How can a small protein grip a surface that mixes strand backbone, greasy side chains and acidic groups? The site on aspartate kinase offers all three, so a binder must cover the nonpolar parts while leaving the polar ones suitable partners. The structures and binding effects here are model predictions, and experiments might disagree.

Target: MAPRVKLRLLDGAYGVARLHADASIPAWADGAGFLSISRTDDELSVVCRQERIPDDVQSDIGWNCLKLQGPFAFDETGIVLSVIEPLSTNDIGIFVVSTFDGDHLLVKSKDLEKTSELLADAGHSLV

Starting binder: QSKFWYYVIFTVYDKKTKKLYSSTFMTEDLKEAMEVFEKYKKEIKKNASPDYRLTVILASRKRQ

Modelled complex:
Amino acid sequence: MAPRVKLRLLDGAYGVARLHADASIPAWADGAGFLSISRTDDELSVVCRQERIPDDVQSDIGWNCLKLQGPFAFDETGIVLSVIEPLSTNDIGIFVVSTFDGDHLLVKSKDLEKTSELLADAGHSLV
Amino acid sequence: QSKFWYYVIFTVYDKKTKKLYSSTFMTEDLKEAMEVFEKYKKEIKKNASPDYRLTVILASRKRQ
């Protein structure tokens, strides 16, 4: 049975900040809303409400955050795939973050309407 | 259909030391990326701890 996922659009706009790979986690990252921090060999990346990112920090702003609404069984698979596959195959860039609390999908604000249409065509819904 | 690189990034944030540890996997194959992503999602559920914050990211970047 193909998953039918409800996604909730979180309030506010989000940004992706880029810091040096060996930087300490900045204090401004912590705050209300969704937060993701990751480190690669090339950068420390912070996703948060865009207004918290200082003006002198390199960032990509204008993202919307969609939370995948449960409930999902702990061992249920294919939920995230069912959501992102229609986007990726239609040239929408994907950015998904999963934590214990659940799954969040970030899309550029310019792509939100097309994302909503593609998700609906696949049987999903924004709530 | 455009081609993407898919990145799966697993991170462990140690709340006591404030240090972040990451592992990165990259592939052109969405299904392979999803398999790795789902493996890490299971690790998050399995290894819940008040001392660590675990995150897995799946992101795409168009190939040039």

Every change is to the binder, and each variant is built from and compared with the incumbent, the best design so far.

## Variant 1

Binder K31, on the helix, rests against target L81. Which way does predicted affinity move with K31Y?

Prediction: Upward. Y31 keeps L81, and both packs against and hydrogen-bonds to target E85. Tyrosine probably suits this mixed patch by pairing a nonpolar ring with a hydroxyl. This variant becomes the incumbent.

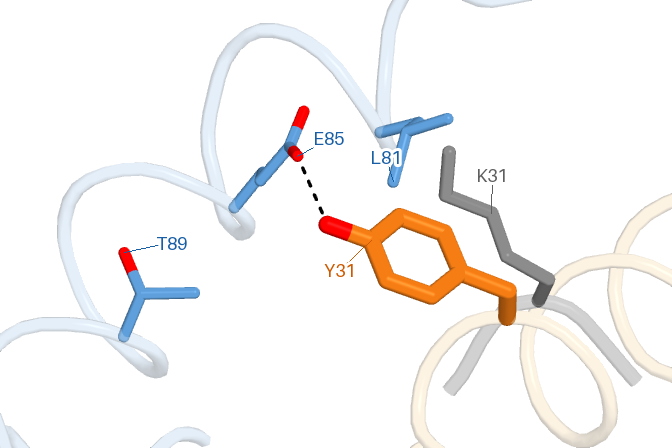
K31Y beside target L81, E85 and T89, with the old side chain gray, the new one orange and target residues blue. These views use one predicted model apiece and draw its polar contacts as dashes; some don't hold up in repeat predictions, and the text doesn't count them.

## Variant 2

Binder K45 touches target F74 and F100, A59 touches target F95, and S60 pairs with the backbone of target I94. Would K45E/A59E/S60K make modelled binding better or worse?

Prediction: Much worse. The binder docks differently, with K60 bonding to target L35 and D30, and E45 near the like-charged target D22. New charges may disfavor the original strand pairing, though no single change can be blamed.

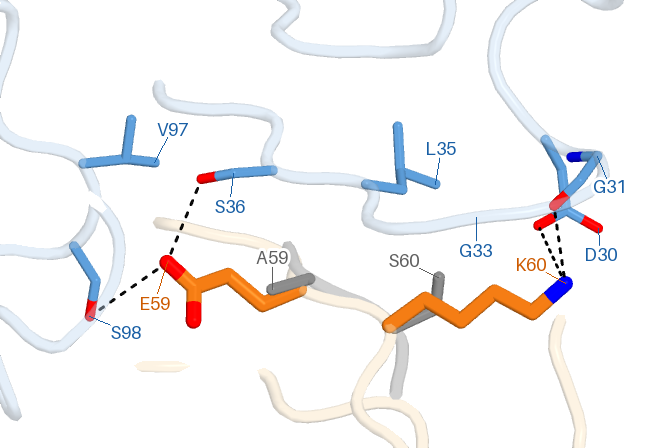
S60K and A59E near target D30, L35 and S36, with the old binder laid onto the new pose.

## Variant 3

Binder F37 covers target V80, V96 and S98, and A59 meets target F95. K3 and K42 only graze target D91 and T77, respectively. Is K3L/F37Y/K42N/A59P predicted to bind more tightly, more loosely or the same?

Prediction: Far more loosely. No reliable complex emerges. Proline could distort the binder's pairing strand, and tyrosine could bury an unpartnered hydroxyl, but neither idea is tested alone.

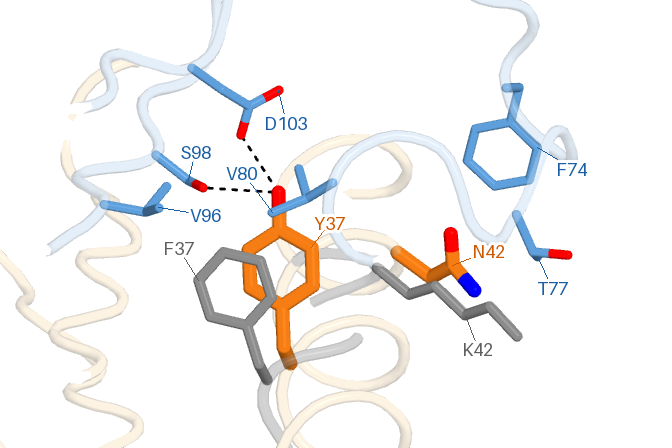
F37Y and K42N with target T77, V80, V96 and S98.

## Variant 4

Binder F4 lies on target S88, D91, I92 and G93, and A48 on target F100. V56 pairs with the backbone of target S98, while I57 touches target F95 and V97. Does F4L/A48V/V56Y/I57V weaken the computed interaction?

Prediction: Yes, greatly. The binder's placement becomes uncertain, leaving no dependable contacts to explain the loss.

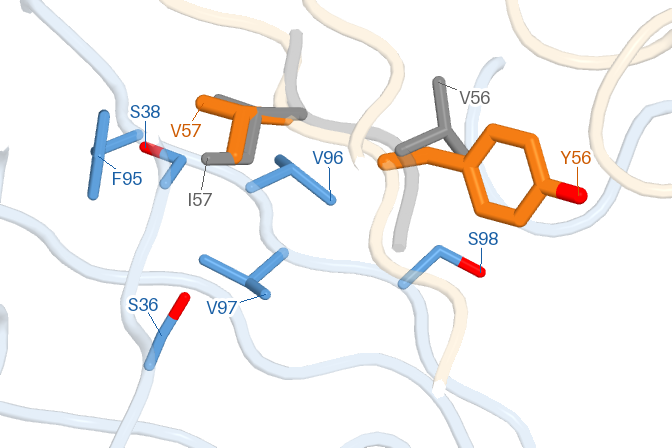
I57V and V56Y beside target F95, V97 and S98.

## Variant 5

Binder F37 covers target V80, V96 and S98, I44 meets target T99 and F100, and I57 meets target F95 and V97. Could F37Q/I44H/I57M boost predicted affinity?

Prediction: No, it likely falls sharply. M57 keeps its partners, but Q37 only hydrogen-bonds to S98, and H44 loses T99. Binder K45 also loses its bond to the target backbone. Reduced nonpolar cover is a plausible cause.

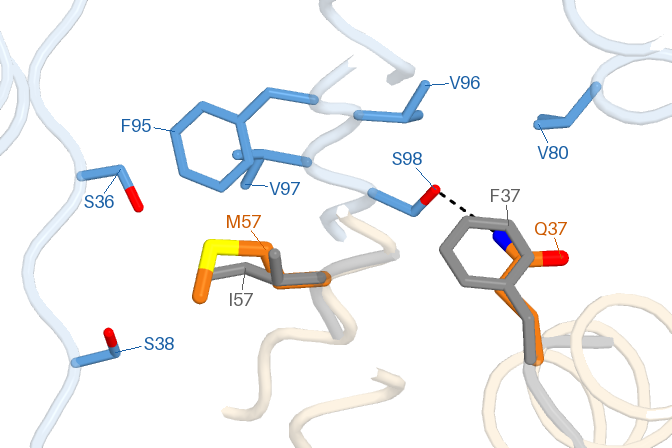
I57M and F37Q near target V80, F95, V97 and S98.

## Variant 6

Binder K41 touches target S98 and forms a salt bridge with target D103. I44 meets target T99 and F100, and A59 target F95. Where does K41R/I44Q/A59R take predicted affinity?

Prediction: It stays about level, so the incumbent remains. R41 preserves the bridge, R59 still touches F95, and Q44 hydrogen-bonds to the backbone of S98 and F100. Those bonds may offset the lost isoleucine packing.

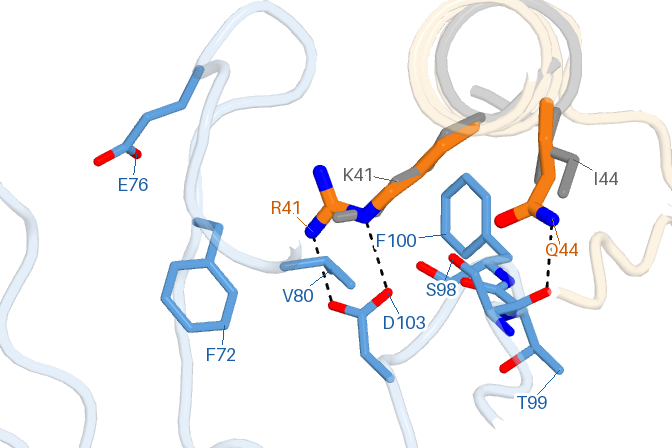
K41R and I44Q with target S98, T99, F100 and D103.

## Variant 7

Binder L20, on the second strand, leans on target R39. Would L20I improve or impair modelled binding?

Prediction: Neither, and it is not kept. I20 also reaches target I25 and I37, but these similarly sized hydrophobic residues seem interchangeable here.

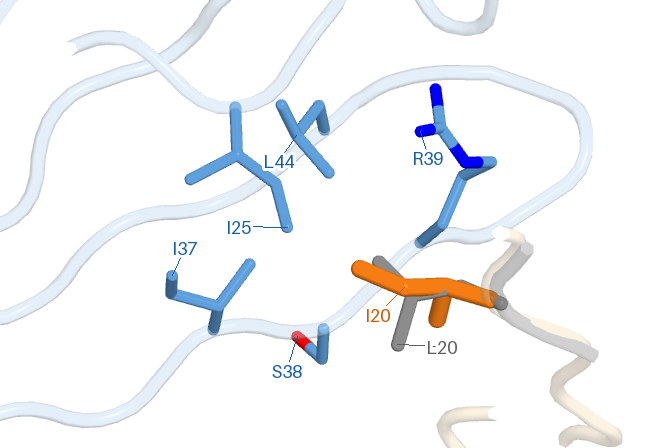
L20I beside target I25, I37 and R39.

## Variant 8

Binder F4 spans target S88, D91, I92 and G93, K41 pairs with target D103, and A48 touches target F100. What is the computed verdict on F4M/K41E/A48L: tighter, looser or the same?

Prediction: Much looser. M4 retains only D91, L48 has no stable partner, and E41 sets a negative charge beside D103. Repulsion and lost packing could both contribute.

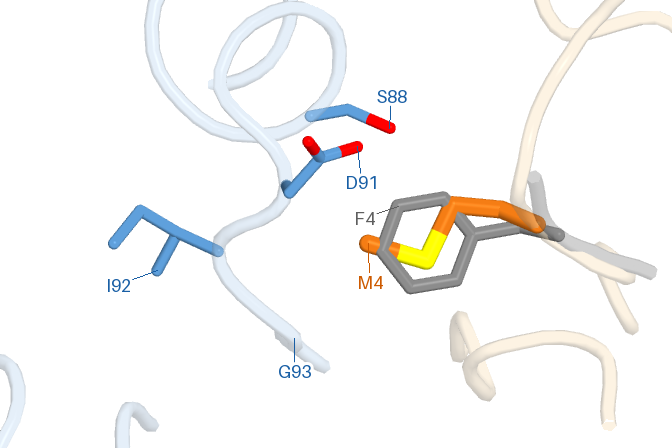
F4M with target S88, D91, I92 and G93.

## Variant 9

Binder I44 packs against target T99 and F100. L54 skims the same stretch, and R61 skims target E43. Does I44V/L54I/R61T weaken predicted binding?

Prediction: Yes, it does. V44 keeps both partners, I54 stays marginal and T61 has no lasting contact. Binder K45 loses its bond to the F100 backbone and binder T55 leaves T99, suggesting a poorer fit at this loop.

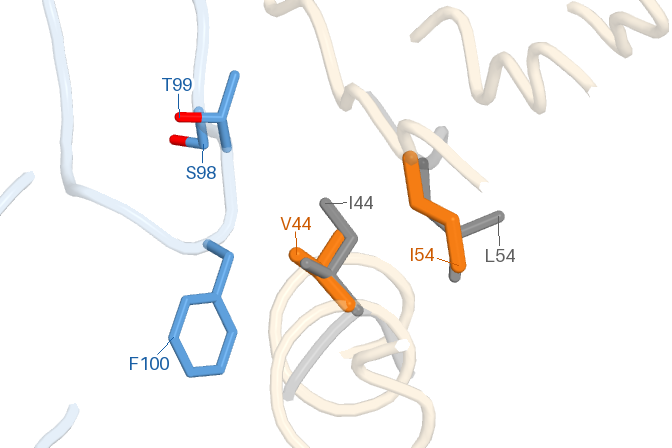
I44V and L54I near target S98, T99 and F100.

## Variant 10

Binder L20 touches target R39, E28 has no regular partner, and I57 meets target F95 and V97. L58 packs against target I84 and I94 and pairs with the backbone of target V96. Could L20I/E28R/I57A/L58I raise modelled affinity?

Prediction: Yes, it likely does, and all four changes enter the incumbent. I58 preserves its contacts, A57 keeps only V97, I20 adds target I37 and S38, and R28 stays unengaged. Binder S22 gains backbone pairing with R39. The strands may settle together better, though L20I alone made little difference.

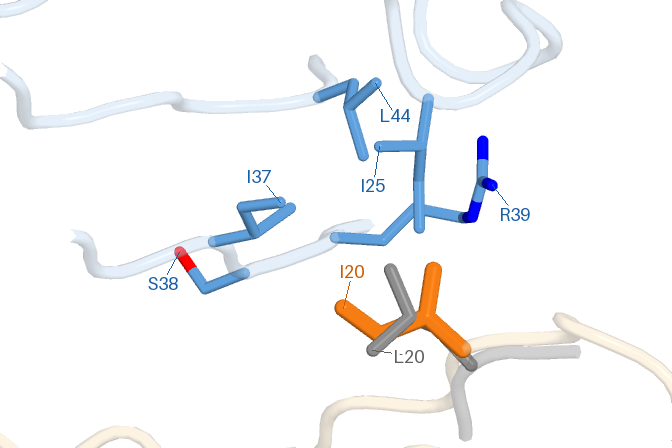
L20I among target I37, S38 and R39.

## Variant 11

Binder Y13 touches target I25, K41 touches target S98 and pairs with target D103, and A59 meets target F95. In which direction does Y13M/K41W/A59S shift computed affinity?

Prediction: Upward, making this the incumbent. W41 packs against target F72, A73 and F74 and hydrogen-bonds to D103, while binder K45 takes over the salt bridge. M13 meets target I37, and S59 keeps F95. An indole plausibly suits an aromatic loop beside an acid, but its contribution is not isolated.

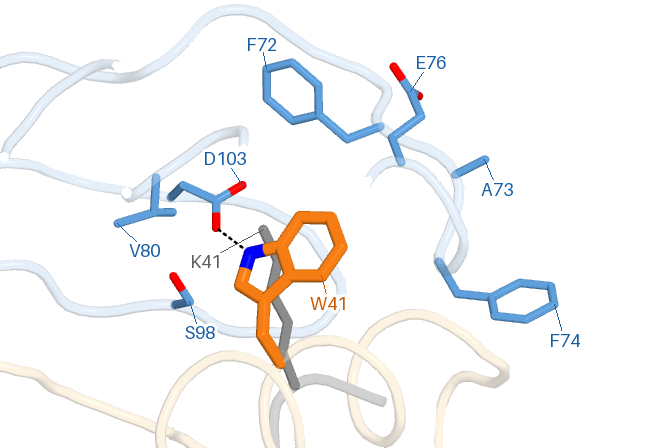
K41W with target F72, A73, F74 and D103.

## Variant 12

Binder T55 rests on target T99. Would T55S leave predicted binding better or worse?

Prediction: About the same, and T55 stays. Serine only brushes target V97, S98 and T99, so threonine's methyl group apparently adds little.

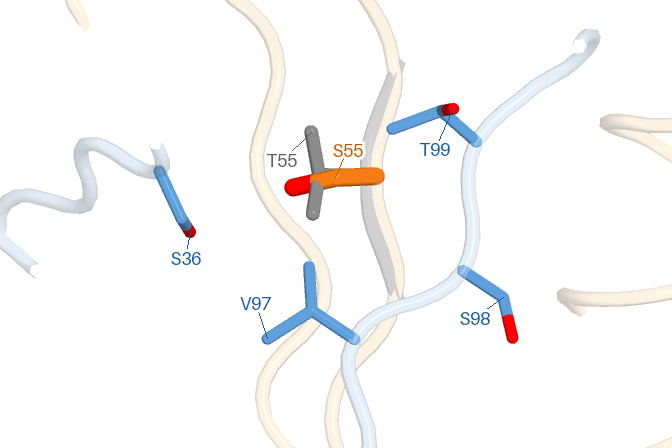
T55S near target V97, S98 and T99.

## Variant 13

Binder T11 touches target S38, I44 meets target T99 and F100, and V56 pairs with target S98. K45 packs against target F74 and F100 and bonds to target D103 and the T99 backbone. Is modelled binding tighter, looser or unchanged with T11L/I44F/K45F/V56I?

Prediction: Far looser. L11 and I56 keep their partners, but F44 disengages. F45 retains the aromatic contacts without either polar bond, suggesting that packing alone cannot replace lysine's charged tip.

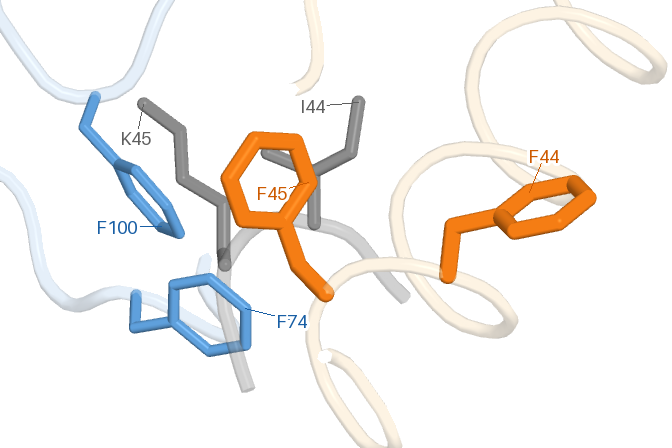
K45F and I44F near target F74 and F100, with the old binder laid onto the new pose.

## Variant 14

Binder A48, in a loop, touches target F100. Does A48N weaken the predicted interaction?

Prediction: No, it is essentially unaffected, and the incumbent stands. N48 still touches F100, so this spot seems to accept a modest polar side chain.

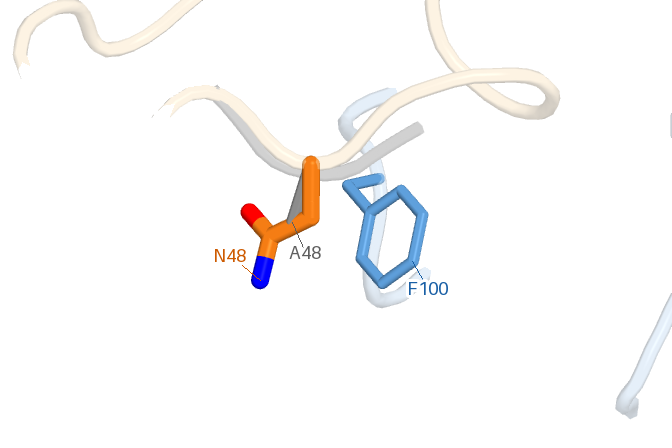
A48N beside target F100.

## Variant 15

Binder L30 touches target E85, I44 meets target T99 and F100, and K45 links target F74, T99, F100 and D103. I58 packs against target I84, I94 and V96. Could L30F/I44L/K45Y/I58W strengthen computed binding?

Prediction: No, it likely weakens it greatly. F30 and W58 reach more of the target helix and L44 keeps its partners, but Y45 retains only F100, and binder Y6 loses target S88. Crowding and the missing lysine bonds are both possible causes.

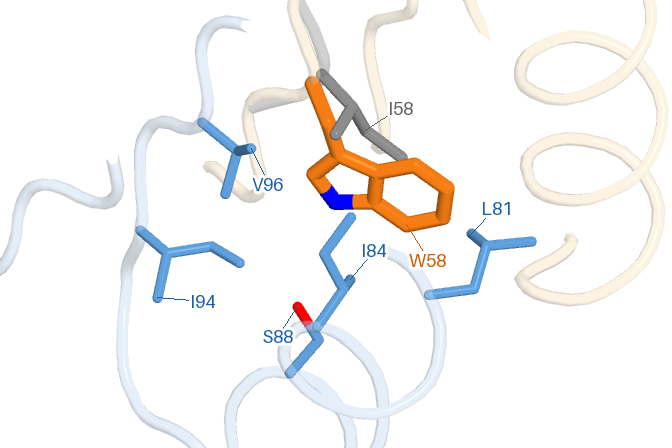
I58W among target L81, I84, I94 and V96.

## Variant 16

Binder F4 spans target S88, D91, I92 and G93, and T24 grazes target T40. F37 covers target V80, and I44 meets target T99 and F100. Which way does predicted affinity go with F4L/T24Q/F37R/I44R?

Prediction: Steeply downward. L4 keeps only S88, Q24 remains marginal and R44 disengages. R37 gains salt bridges to target E76 and D103, which apparently cannot make up for losses elsewhere.

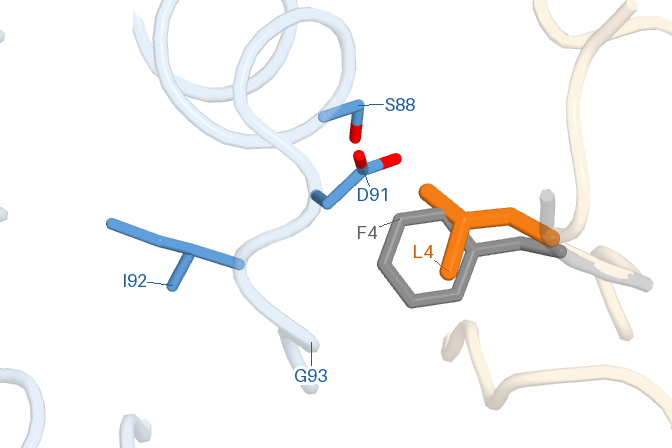
F4L with target S88, D91, I92 and G93.

## What this target wants

The best design is variant 11, which carries Y13M/L20I/E28R/K31Y/K41W/I57A/L58I/A59S and is predicted to bind far better than the start.

Final binder: QSKFWYYVIFTVMDKKTKKIYSSTFMTRDLYEAMEVFEKYWKEIKKNASPDYRLTVAISSRKRQ

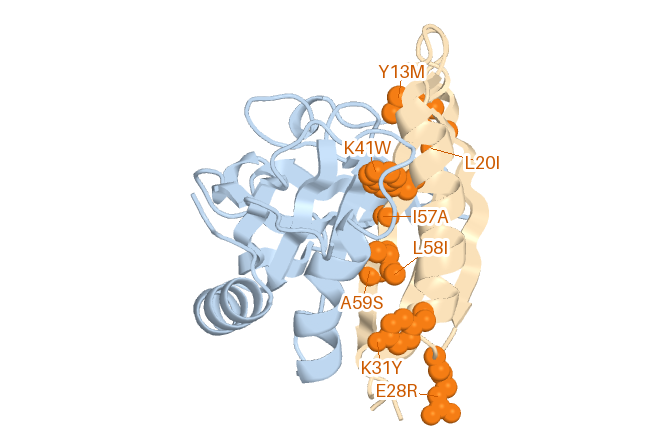
The final complex, with the target pale blue, the binder pale orange and side chains that differ from the start as orange spheres.

The predictions favor backbone pairing of binder V56, I58 and S60 with target S98, V96 and I94, with a medium aliphatic side chain at 58. On the binder helix, they favor tyrosine at 31 for target L81 and E85, and nonpolar M34 and F37 over target V80. Around target F74, F100 and D103, they favor W41, I44 and K45, which together supply packing, hydrogen bonding and positive charge. Binder F4 and Y6 hold the region around target S88.

The modelled interface tolerates modest swaps at binder positions 20, 48 and 55. It fares poorly in variants that put an acid at 41 or 45, proline at 59 or tryptophan at 58, or that replace F4, F37 or K45. Those changes all came in groups, so each is a caution and none a proven cause.